A glutamate on a helix near the N-terminus of our target, an XRE family transcriptional regulator from Bacillus, meets both chains of an antibody Fv: a valine from VH and a lysine from VL. Every structure and binding outcome here is predicted from a model, not measured.

Target, possibly one domain of the protein: MAVKMTTEELDVKKAHNEATRERYLAYKEKHGVSNAAFAVRAGFSRGTIQNWLARKFDFSHQSLEHIQHYLGCIHDKLEDINS

Starting Fv: VH: EVQLVESGGGLVQPGGSLRLSCAASGYTSILSVTNWVRQAPGKGLEWVGRIIPIGGETQYSGKFKGRFTISADTSKNTAYLQMNSLRAEDTAVYYCARKEGIESYNTDVWGQGTLVTVSS VL: DIQMTQSPSSLSASVGDRVTITCRSSQSNPDPYIVDSLEWYQQKPGKAPKLLIYKASNLYSGVPSRFSGSGSGTDFTLTISSLQPEDFATYYCFQKNSGSATFGQGTKVEIK

Modelled complex:
Amino acid sequence: MAVKMTTEELDVKKAHNEATRERYLAYKEKHGVSNAAFAVRAGFSRGTIQNWLARKFDFSHQSLEHIQHYLGCIHDKLEDINS
Amino acid sequence: EVQLVESGGGLVQPGGSLRLSCAASGYTSILSVTNWVRQAPGKGLEWVGRIIPIGGETQYSGKFKGRFTISADTSKNTAYLQMNSLRAEDTAVYYCARKEGIESYNTDVWGQGTLVTVSS
Amino acid sequence: DIQMTQSPSSLSASVGDRVTITCRSSQSNPDPYIVDSLEWYQQKPGKAPKLLIYKASNLYSGVPSRFSGSGSGTDFTLTISSLQPEDFATYYCFQKNSGSATFGQGTKVEIK
């Protein structure tokens, strides 16, 4: 049973997804990480990440926080190594 | 608990500009929405627009589109209302209001308001 | 843009009265999967508005149970079951859609 939302709630969900897509794509460009490699690390299939980037669906806020965590952890570790 | 403080109001001549600030303190959520609402003396509430700080998406009342611009600086937990080409009818108390948690309405916070007077 | 019309524009009432305020939207919710965002606010002179009701019928935290909201689509109602001295104020409905948001013109509740 899907939870219905107000228009404003949907706008915030969309904004959260777009911000996360932007951060993920910037992360990929900087570090050369494939969708498949990231998906495995974050616990998703490559197909799920590909469909999300194609805007075939939006993740929940909780899933986006999960993704953002992995972008921060991987990013921080790579920055420490390369600095 | 979130607290909001507006600033930047004052007296300005017609055709002038002002930038209002809405600073949030306490626990804040990236899943929030900040609205700007105004009220002319003795009149009702009028929605100006809103911003979703994550991503910066804005919406405006058609009445204000083109003259007013809403922005946010998430690093400072502050939203702004830039008002240009001000007119006498823009005289009002300007409020910011922030809704936390898009799914639960756990917090609906209003600032104290800041008075903008547009007069020769 | 949505137009929101409140009725009445003002009313006089006594402590203990049941008060009903209506709000009519010029547009219904166009998407059956979208929940009505209709809110009710109370405002006293010189103060910021306070949220009473959200999503048409949900009582905001800390708001007395004598306040209730109902309605859907285009017609919404705020009810105060037994008016108290602190309830003399101006009440506004507020609705949002994907492109805009609008307050009603307000309803002033005065002491008879």
């Amino acid at each position: 049973m899907a939870v219905k939302m107000t228009t404003e709630e949907l706008d915030v969900k969309k904004a959260h997804n777009e911000a996360t897509r932007e951060r993920y794509l910037a992360y990929k460009e900087k570090h050369g990480v494939s969708n498949a490699a990231f998906a495995v690390r974050a616990g998703f299939s490559r197909g799920t990440i590909q469909n999300w980037l194609a805007r075939k669906f939006d993740f929940s806020h909780q899933s986006l926080e999960h993704i953002q965590h992995y972008l921060g952890c991987i990013h921080d570790k790579l920055e420490d190594i390369n600095s | 608990e979130v607290q909001l403080v507006e600033s930047g109001g004052g007296l300005v001549q017609p055709g002038g500009s002002l930038r209002l600030s809405c600073a949030a303190s306490g626990y804040t959520s990236i899943l929030s929405v900040t609205n700007w609402v105004r009220q002319a003396p003795g009149k009702g509430l009028e929605w100006v627009g809103r911003i979703i700080p994550i991503g910066g998406e804005t919406q405006y009342s058609g009445k204000f589109k083109g003259r007013f611009t809403i922005s946010a600086d998430t690093s400072k937990n502050t939203a702004y209302l830039q008002m240009n080409s001000l007119r006498a009818e823009d005289t009002a108390v300007y409020y910011c209001a922030r809704k936390e948690g898009i799914e639960s309405y756990n917090t609906d916070v209003w600032g104290q308001g800041t008075l903008v007077t547009v007069s020769s | 843009d949505i137009q929101m019309t409140q009725s009445p524009s003002s009313l006089s009432a006594s402590v203990g009265d049941r008060v009903t305020i209506t709000c009519r939207s010029s547009q219904s919710n166009p998407d059956p999967y979208i929940v009505d965002s209709l809110e009710w606010y109370q405002q006293k002179p010189g103060k910021a508005p306070k949220l009473l009701i959200y999503k048409a019928s949900n009582l905001y935290s800390g708001v007395p149970s004598r306040f209730s909201g109902s309605g859907s689509g285009t017609d919404f109602t705020l009810t105060i079951s037994s008016l108290q001295p602190e309830d003399f104020a101006t009440y506004y409905c507020f609705q949002k859609n994907s492109g805009s948001a609008t307050f009603g013109q307000g309803t002033k509740v005065e002491i008879k």

Numbering runs sequentially along each chain. Antibody residues are marked VH or VL, and unmarked residues are the target's.

That glutamate is E8, and its partners are VH V33 and VL K96. VH also covers D11, V12, H16, A19 and H61, while VL follows the K4–T6 loop and reaches E9 and L10. Each mutant is compared with the parent, the best design so far.

Problem: What does VH P53I do in CDR-H2?

Solution: It is predicted to stabilize the complex and becomes the parent. Neither side chain has a lasting contact with the target. Removing proline's rigid ring may let the neighboring VH I52 and VH I54 settle better, but that is an inference.

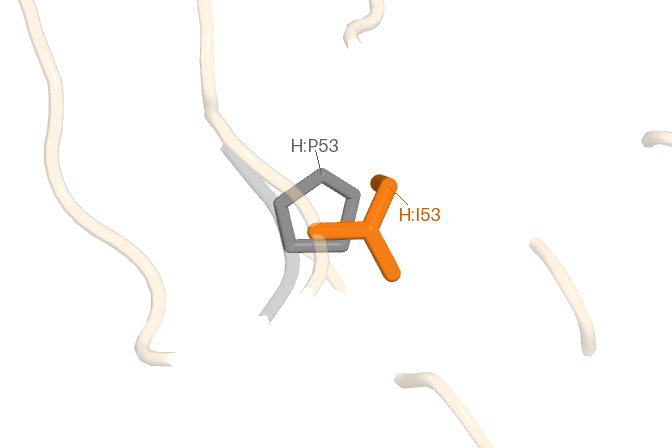
VH P53I has no target residue near enough to draw; in the close-ups, old side chains are gray, new ones orange and target residues blue. These views use one predicted model apiece and draw its polar contacts as dashes; the description keeps to bonds found in a majority of the models.

Problem: How does VL V35K fare in CDR-L1?

Solution: Predicted stability is about the same, so the parent stays. Lysine keeps valine's contacts with K4 and M5, including the backbone hydrogen bond to M5, and adds T6. VH I30 gains I81, while VL I34 leaves L10 and VL Y33 loses its own backbone bond to M5. These shifts may cancel.

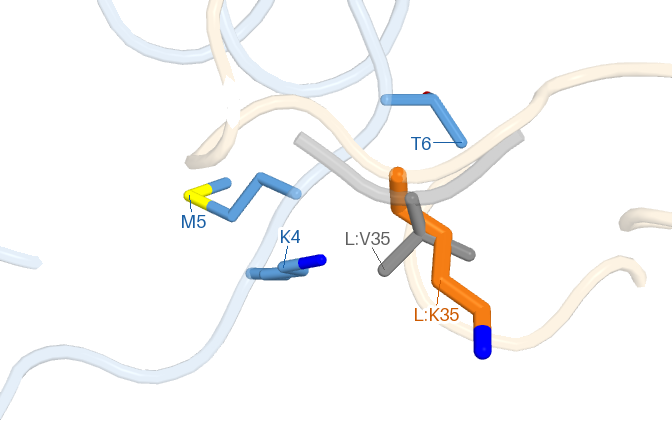
VL V35K beside K4, M5 and T6, with the parent laid onto the new pose.

Problem: What follows from VL Y33G, also in CDR-L1?

Solution: The model sees no real change, and the parent stands. Tyrosine rests against A2 and bonds to the M5 backbone, whereas glycine only grazes K4 and M5. Both interactions appear dispensable here.

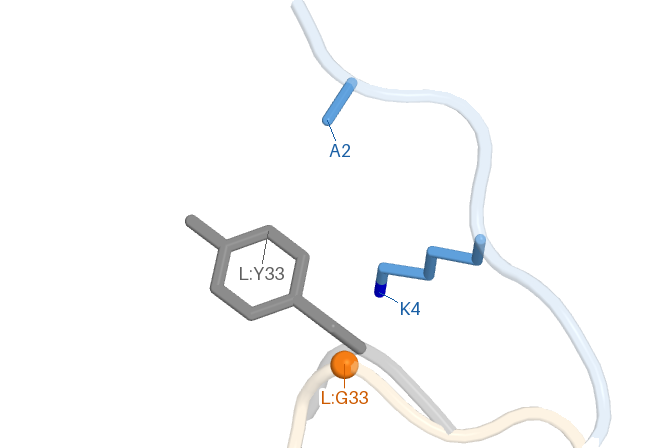
VL Y33G with A2 and K4.

Problem: What happens with VH L31K/N106D and VL N29W?

Solution: The mutant is predicted to destabilize the complex greatly and is dropped. In CDR-H1, VH L31 lies against V12, H16 and H61. Lysine gives up H16 and forms a salt bridge with E65, while VL I34 and VL S98 pick up T7. A charge may suit leucine's patch poorly, but the other replacements, though away from the target, could also be responsible.

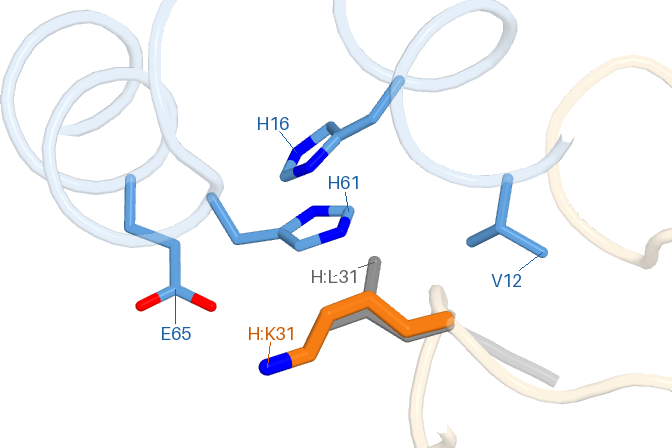
VH L31K with V12, H16, H61 and E65.

Problem: How about VH N106D with VL V35F/D36S?

Solution: Predicted destabilization rules this mutant out. Phenylalanine keeps valine's contacts and adds T6, but VL Y33 loses its bond to M5. VL position 36 only brushes T6 before and after, and VH position 106 stays clear of the target. VL V35K lost the same bond without net cost, so the contacts leave this result unexplained.

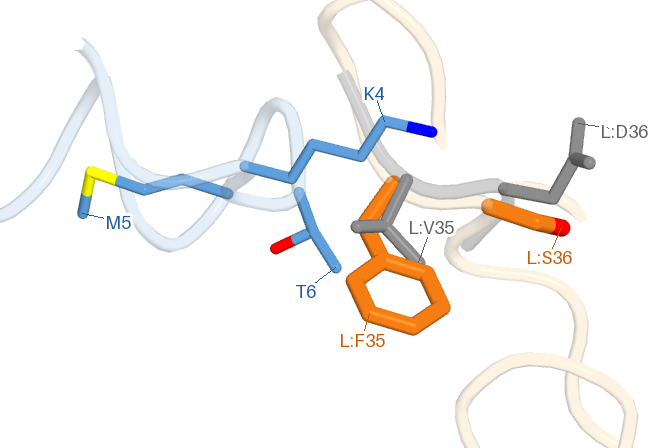
VL V35F/D36S with K4, M5 and T6.

Problem: What is the effect of VH N35A with VL D36Q/N97G?

Solution: The complex is predicted to be about as stable, and the parent remains. All these positions are peripheral: VH position 35 loses a faint contact with E8, while VL positions 36 and 97 still skim T6 and T7. VH Y105 gains a hydrogen bond to E8 and VH I102 meets H61, but the VL Y33 bond to M5 goes.

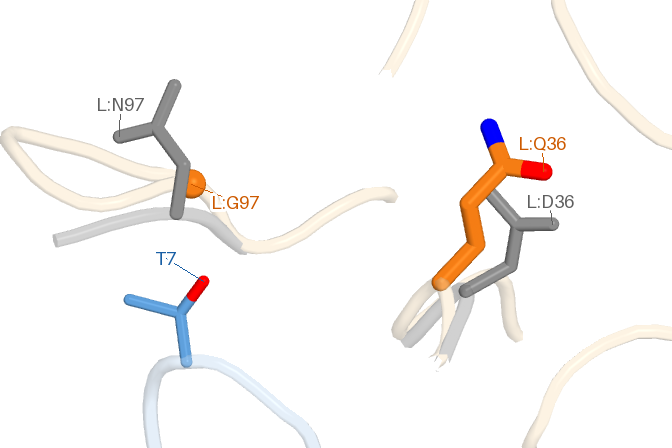
VL D36Q/N97G near T7.

Problem: How does CDR-L1 respond to VL Y33L/D36Y/S37L?

Solution: A large predicted destabilization leaves the parent in place. VL L33 keeps the M5 bond but loses A2, VL Y36 hardly reaches T6, and VL L37 extends from T6 to E8. VL K96 gains a hydrogen bond to T7, but VL V35 no longer nestles against M5. Added bulk may crowd the loop, though no replacement is isolated.

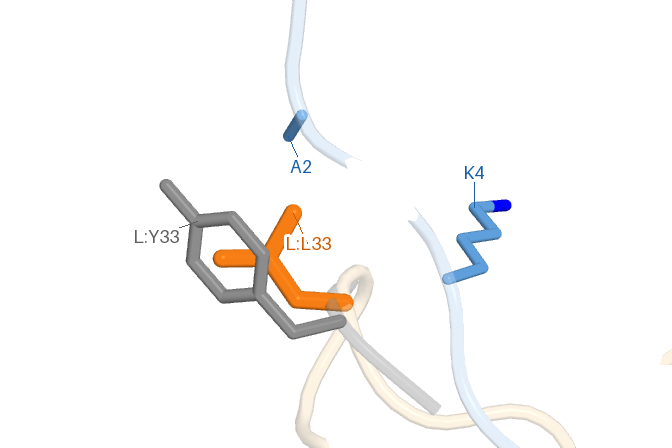
VL Y33L with A2 and K4.

Problem: What comes of VH I54V with VL P30V/V35P?

Solution: Stability is predicted to hold level, so the parent is kept. The shorter VH V54 retains A15 and H16 but not A19, and VL position 30 stays off the target. VL P35 lies along K4, M5 and T6 but has no amide hydrogen to donate. Its bond to M5 disappears, as does that of VL Y33, while VH I102 gains H61. In this combination, packing seems to suffice.

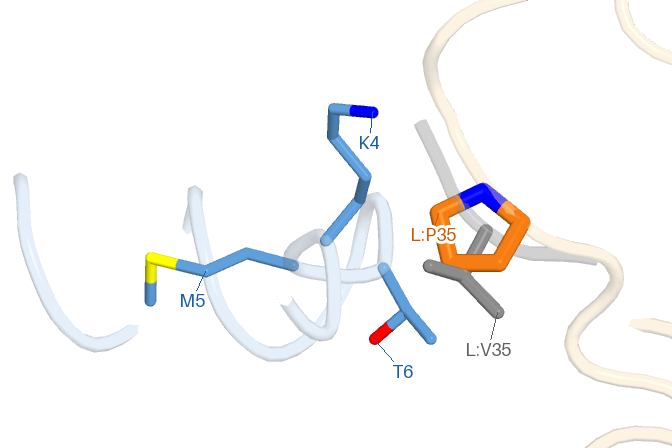
VL V35P with K4, M5 and T6.

Problem: What does VH V33H do together with VL Y33W/K96N?

Solution: This mutant is predicted to destabilize the complex severely and is discarded. Its pose is too uncertain to read new contacts from. In the parent, VH V33 and VL K96 both press against E8, and neutral asparagine cannot reproduce the lysine's salt bridge. Disturbing E8's partners is a plausible cause, but the tryptophan may contribute.

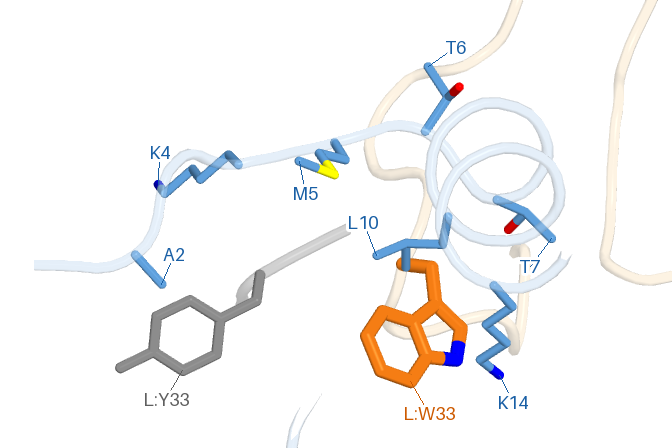
VL Y33W, laid onto the parent's pose, with A2, K4, M5, T6, T7, L10 and K14.

Problem: Where does VH I54V/E57V/E100D lead?

Solution: It is predicted to stabilize the complex and becomes the new parent. VH V54 again holds A15 and H16 without A19, VH V57 brushes A15, and VH position 100 in CDR-H3 stays out of contact. VH E57 had no lasting partner in the parent but sat near the like-charged D11 in the starting design. Removing its charge may help, although the credit cannot be divided.

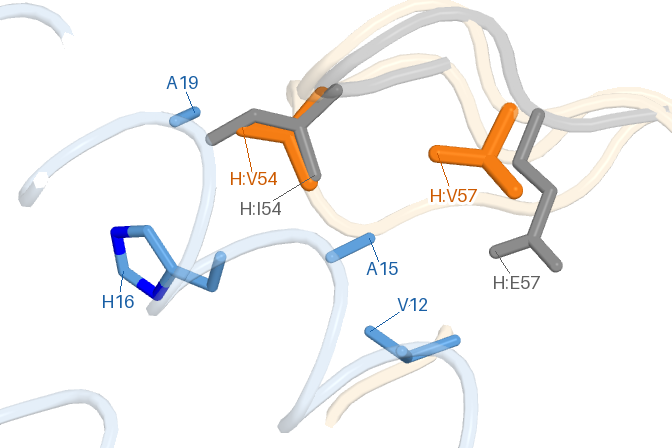
VH I54V/E57V with V12, A15, H16 and A19.

Problem: How does VL V35K fare on this parent?

Solution: It is again predicted to be neutral and is not kept. Both side chains lie along K4, M5 and T6, and the backbone bond to M5 persists. Lysine's long hydrocarbon stem can presumably stand in for valine.

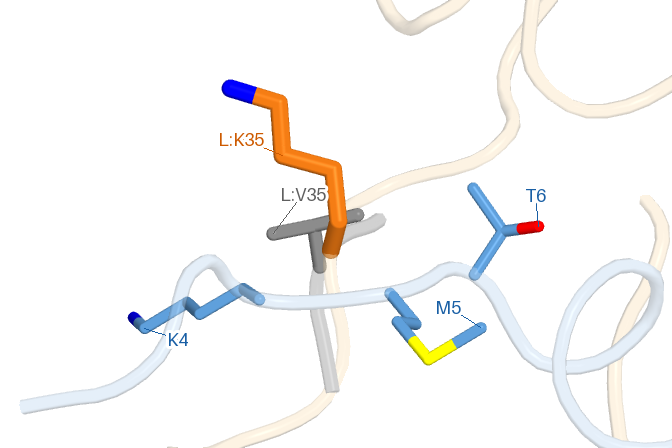
VL V35K with K4, M5 and T6.

Problem: What does VH K99R do in CDR-H3?

Solution: The prediction hardly moves, and neither does the parent. Arginine preserves the positive charge and, like lysine, only skims E8.

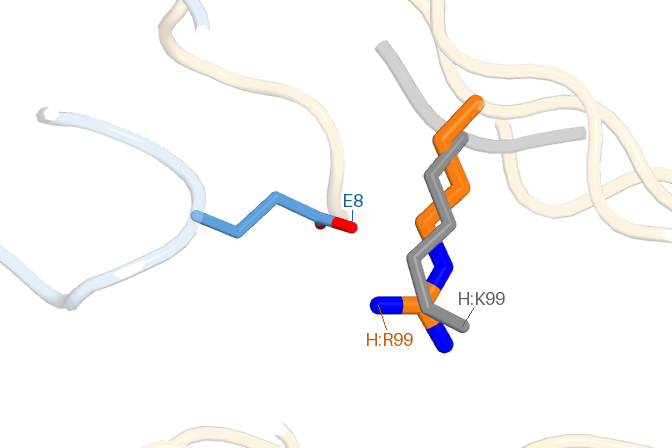
VH K99R near E8.

Problem: What happens with VH T34I and VL P30T/D36S?

Solution: No appreciable change is predicted, and the parent stays. VH position 34 and VL position 30 remain off the target, and serine brushes T6 as aspartate did.

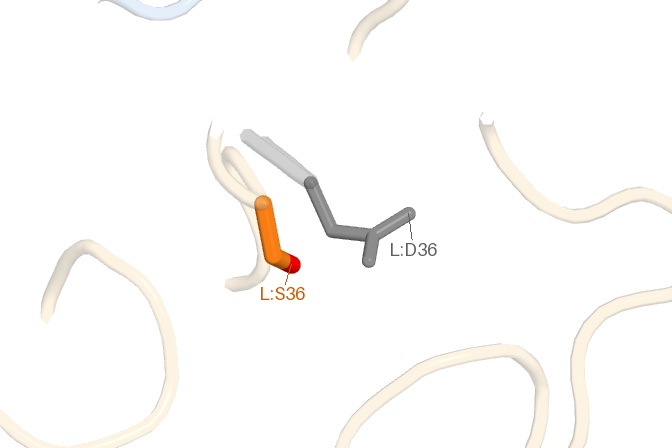
VL D36S, with no target residue near enough to draw.

Problem: How does VL P32S/Y33Q/N97K compare?

Solution: It matches the parent in predicted stability and is set aside. Glutamine loses A2 but keeps the M5 bond, which needs only backbone atoms. VL positions 32 and 97 stay at the fringes of K4 and T7.

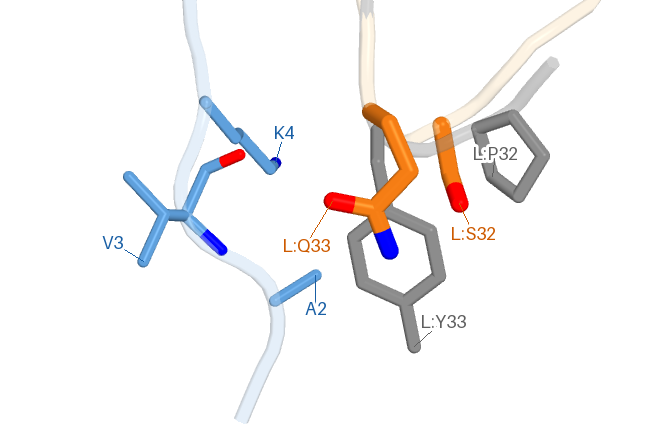
VL P32S/Y33Q with A2, V3 and K4.

Problem: What does VL D36S do alone?

Solution: It is predicted to destabilize the complex and is not adopted. Either residue only grazes T6, and the mutant even gains a salt bridge from VH R50 to E8 and a hydrogen bond from VH Q59 to D11. The contacts do not explain the loss. The same replacement appeared in both a destabilized mutant and a neutral one, so its effect may depend on context.

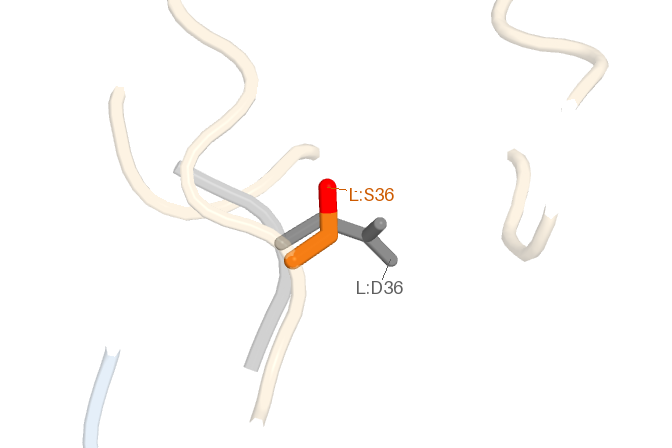
VL D36S, with no target residue within drawing range.

The best design carries VH P53I/I54V/E57V/E100D and an unchanged VL. Its complex is predicted to be far more stable than the starting one, with moderate confidence in the interface.

Final Fv: VH: EVQLVESGGGLVQPGGSLRLSCAASGYTSILSVTNWVRQAPGKGLEWVGRIIIVGGVTQYSGKFKGRFTISADTSKNTAYLQMNSLRAEDTAVYYCARKDGIESYNTDVWGQGTLVTVSS VL: DIQMTQSPSSLSASVGDRVTITCRSSQSNPDPYIVDSLEWYQQKPGKAPKLLIYKASNLYSGVPSRFSGSGSGTDFTLTISSLQPEDFATYYCFQKNSGSATFGQGTKVEIK

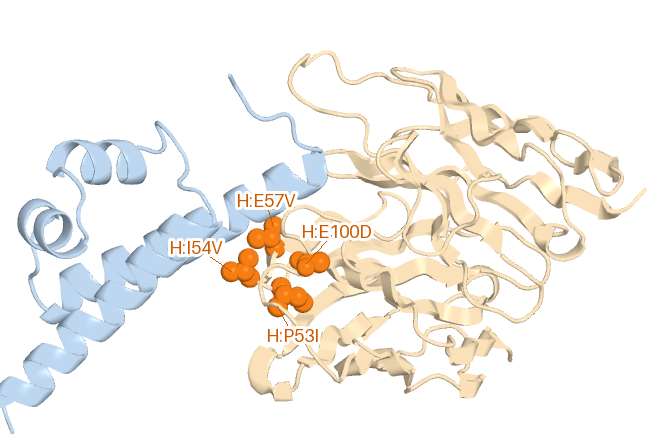
The final complex, with the target pale blue, the Fv pale orange and side chains that differ from the start as orange spheres.

For this target, the predictions favor nonpolar side chains over A15, V12, H16 and H61, supplied by VH L31, VH I52, VH V54 and VH I102. Positive partners meet the acidic residues: VL K96 for E8, with VH V33 alongside, VL K55 for E9, and VH R50 for D11. Isoleucine is preferred to proline at VH position 53, and an uncharged VH position 57 may help.

Along the target's N-terminal loop, VL Y33 and VL V35 bond to the M5 backbone yet tolerate some quite different side chains, while VL I34 and VL S37 lie against T6. The predictions argue against VL D36S alone. More tentatively, since these changes came in groups, they argue against charging VH position 31, crowding VL positions 36 and 37, or disturbing the partners of E8.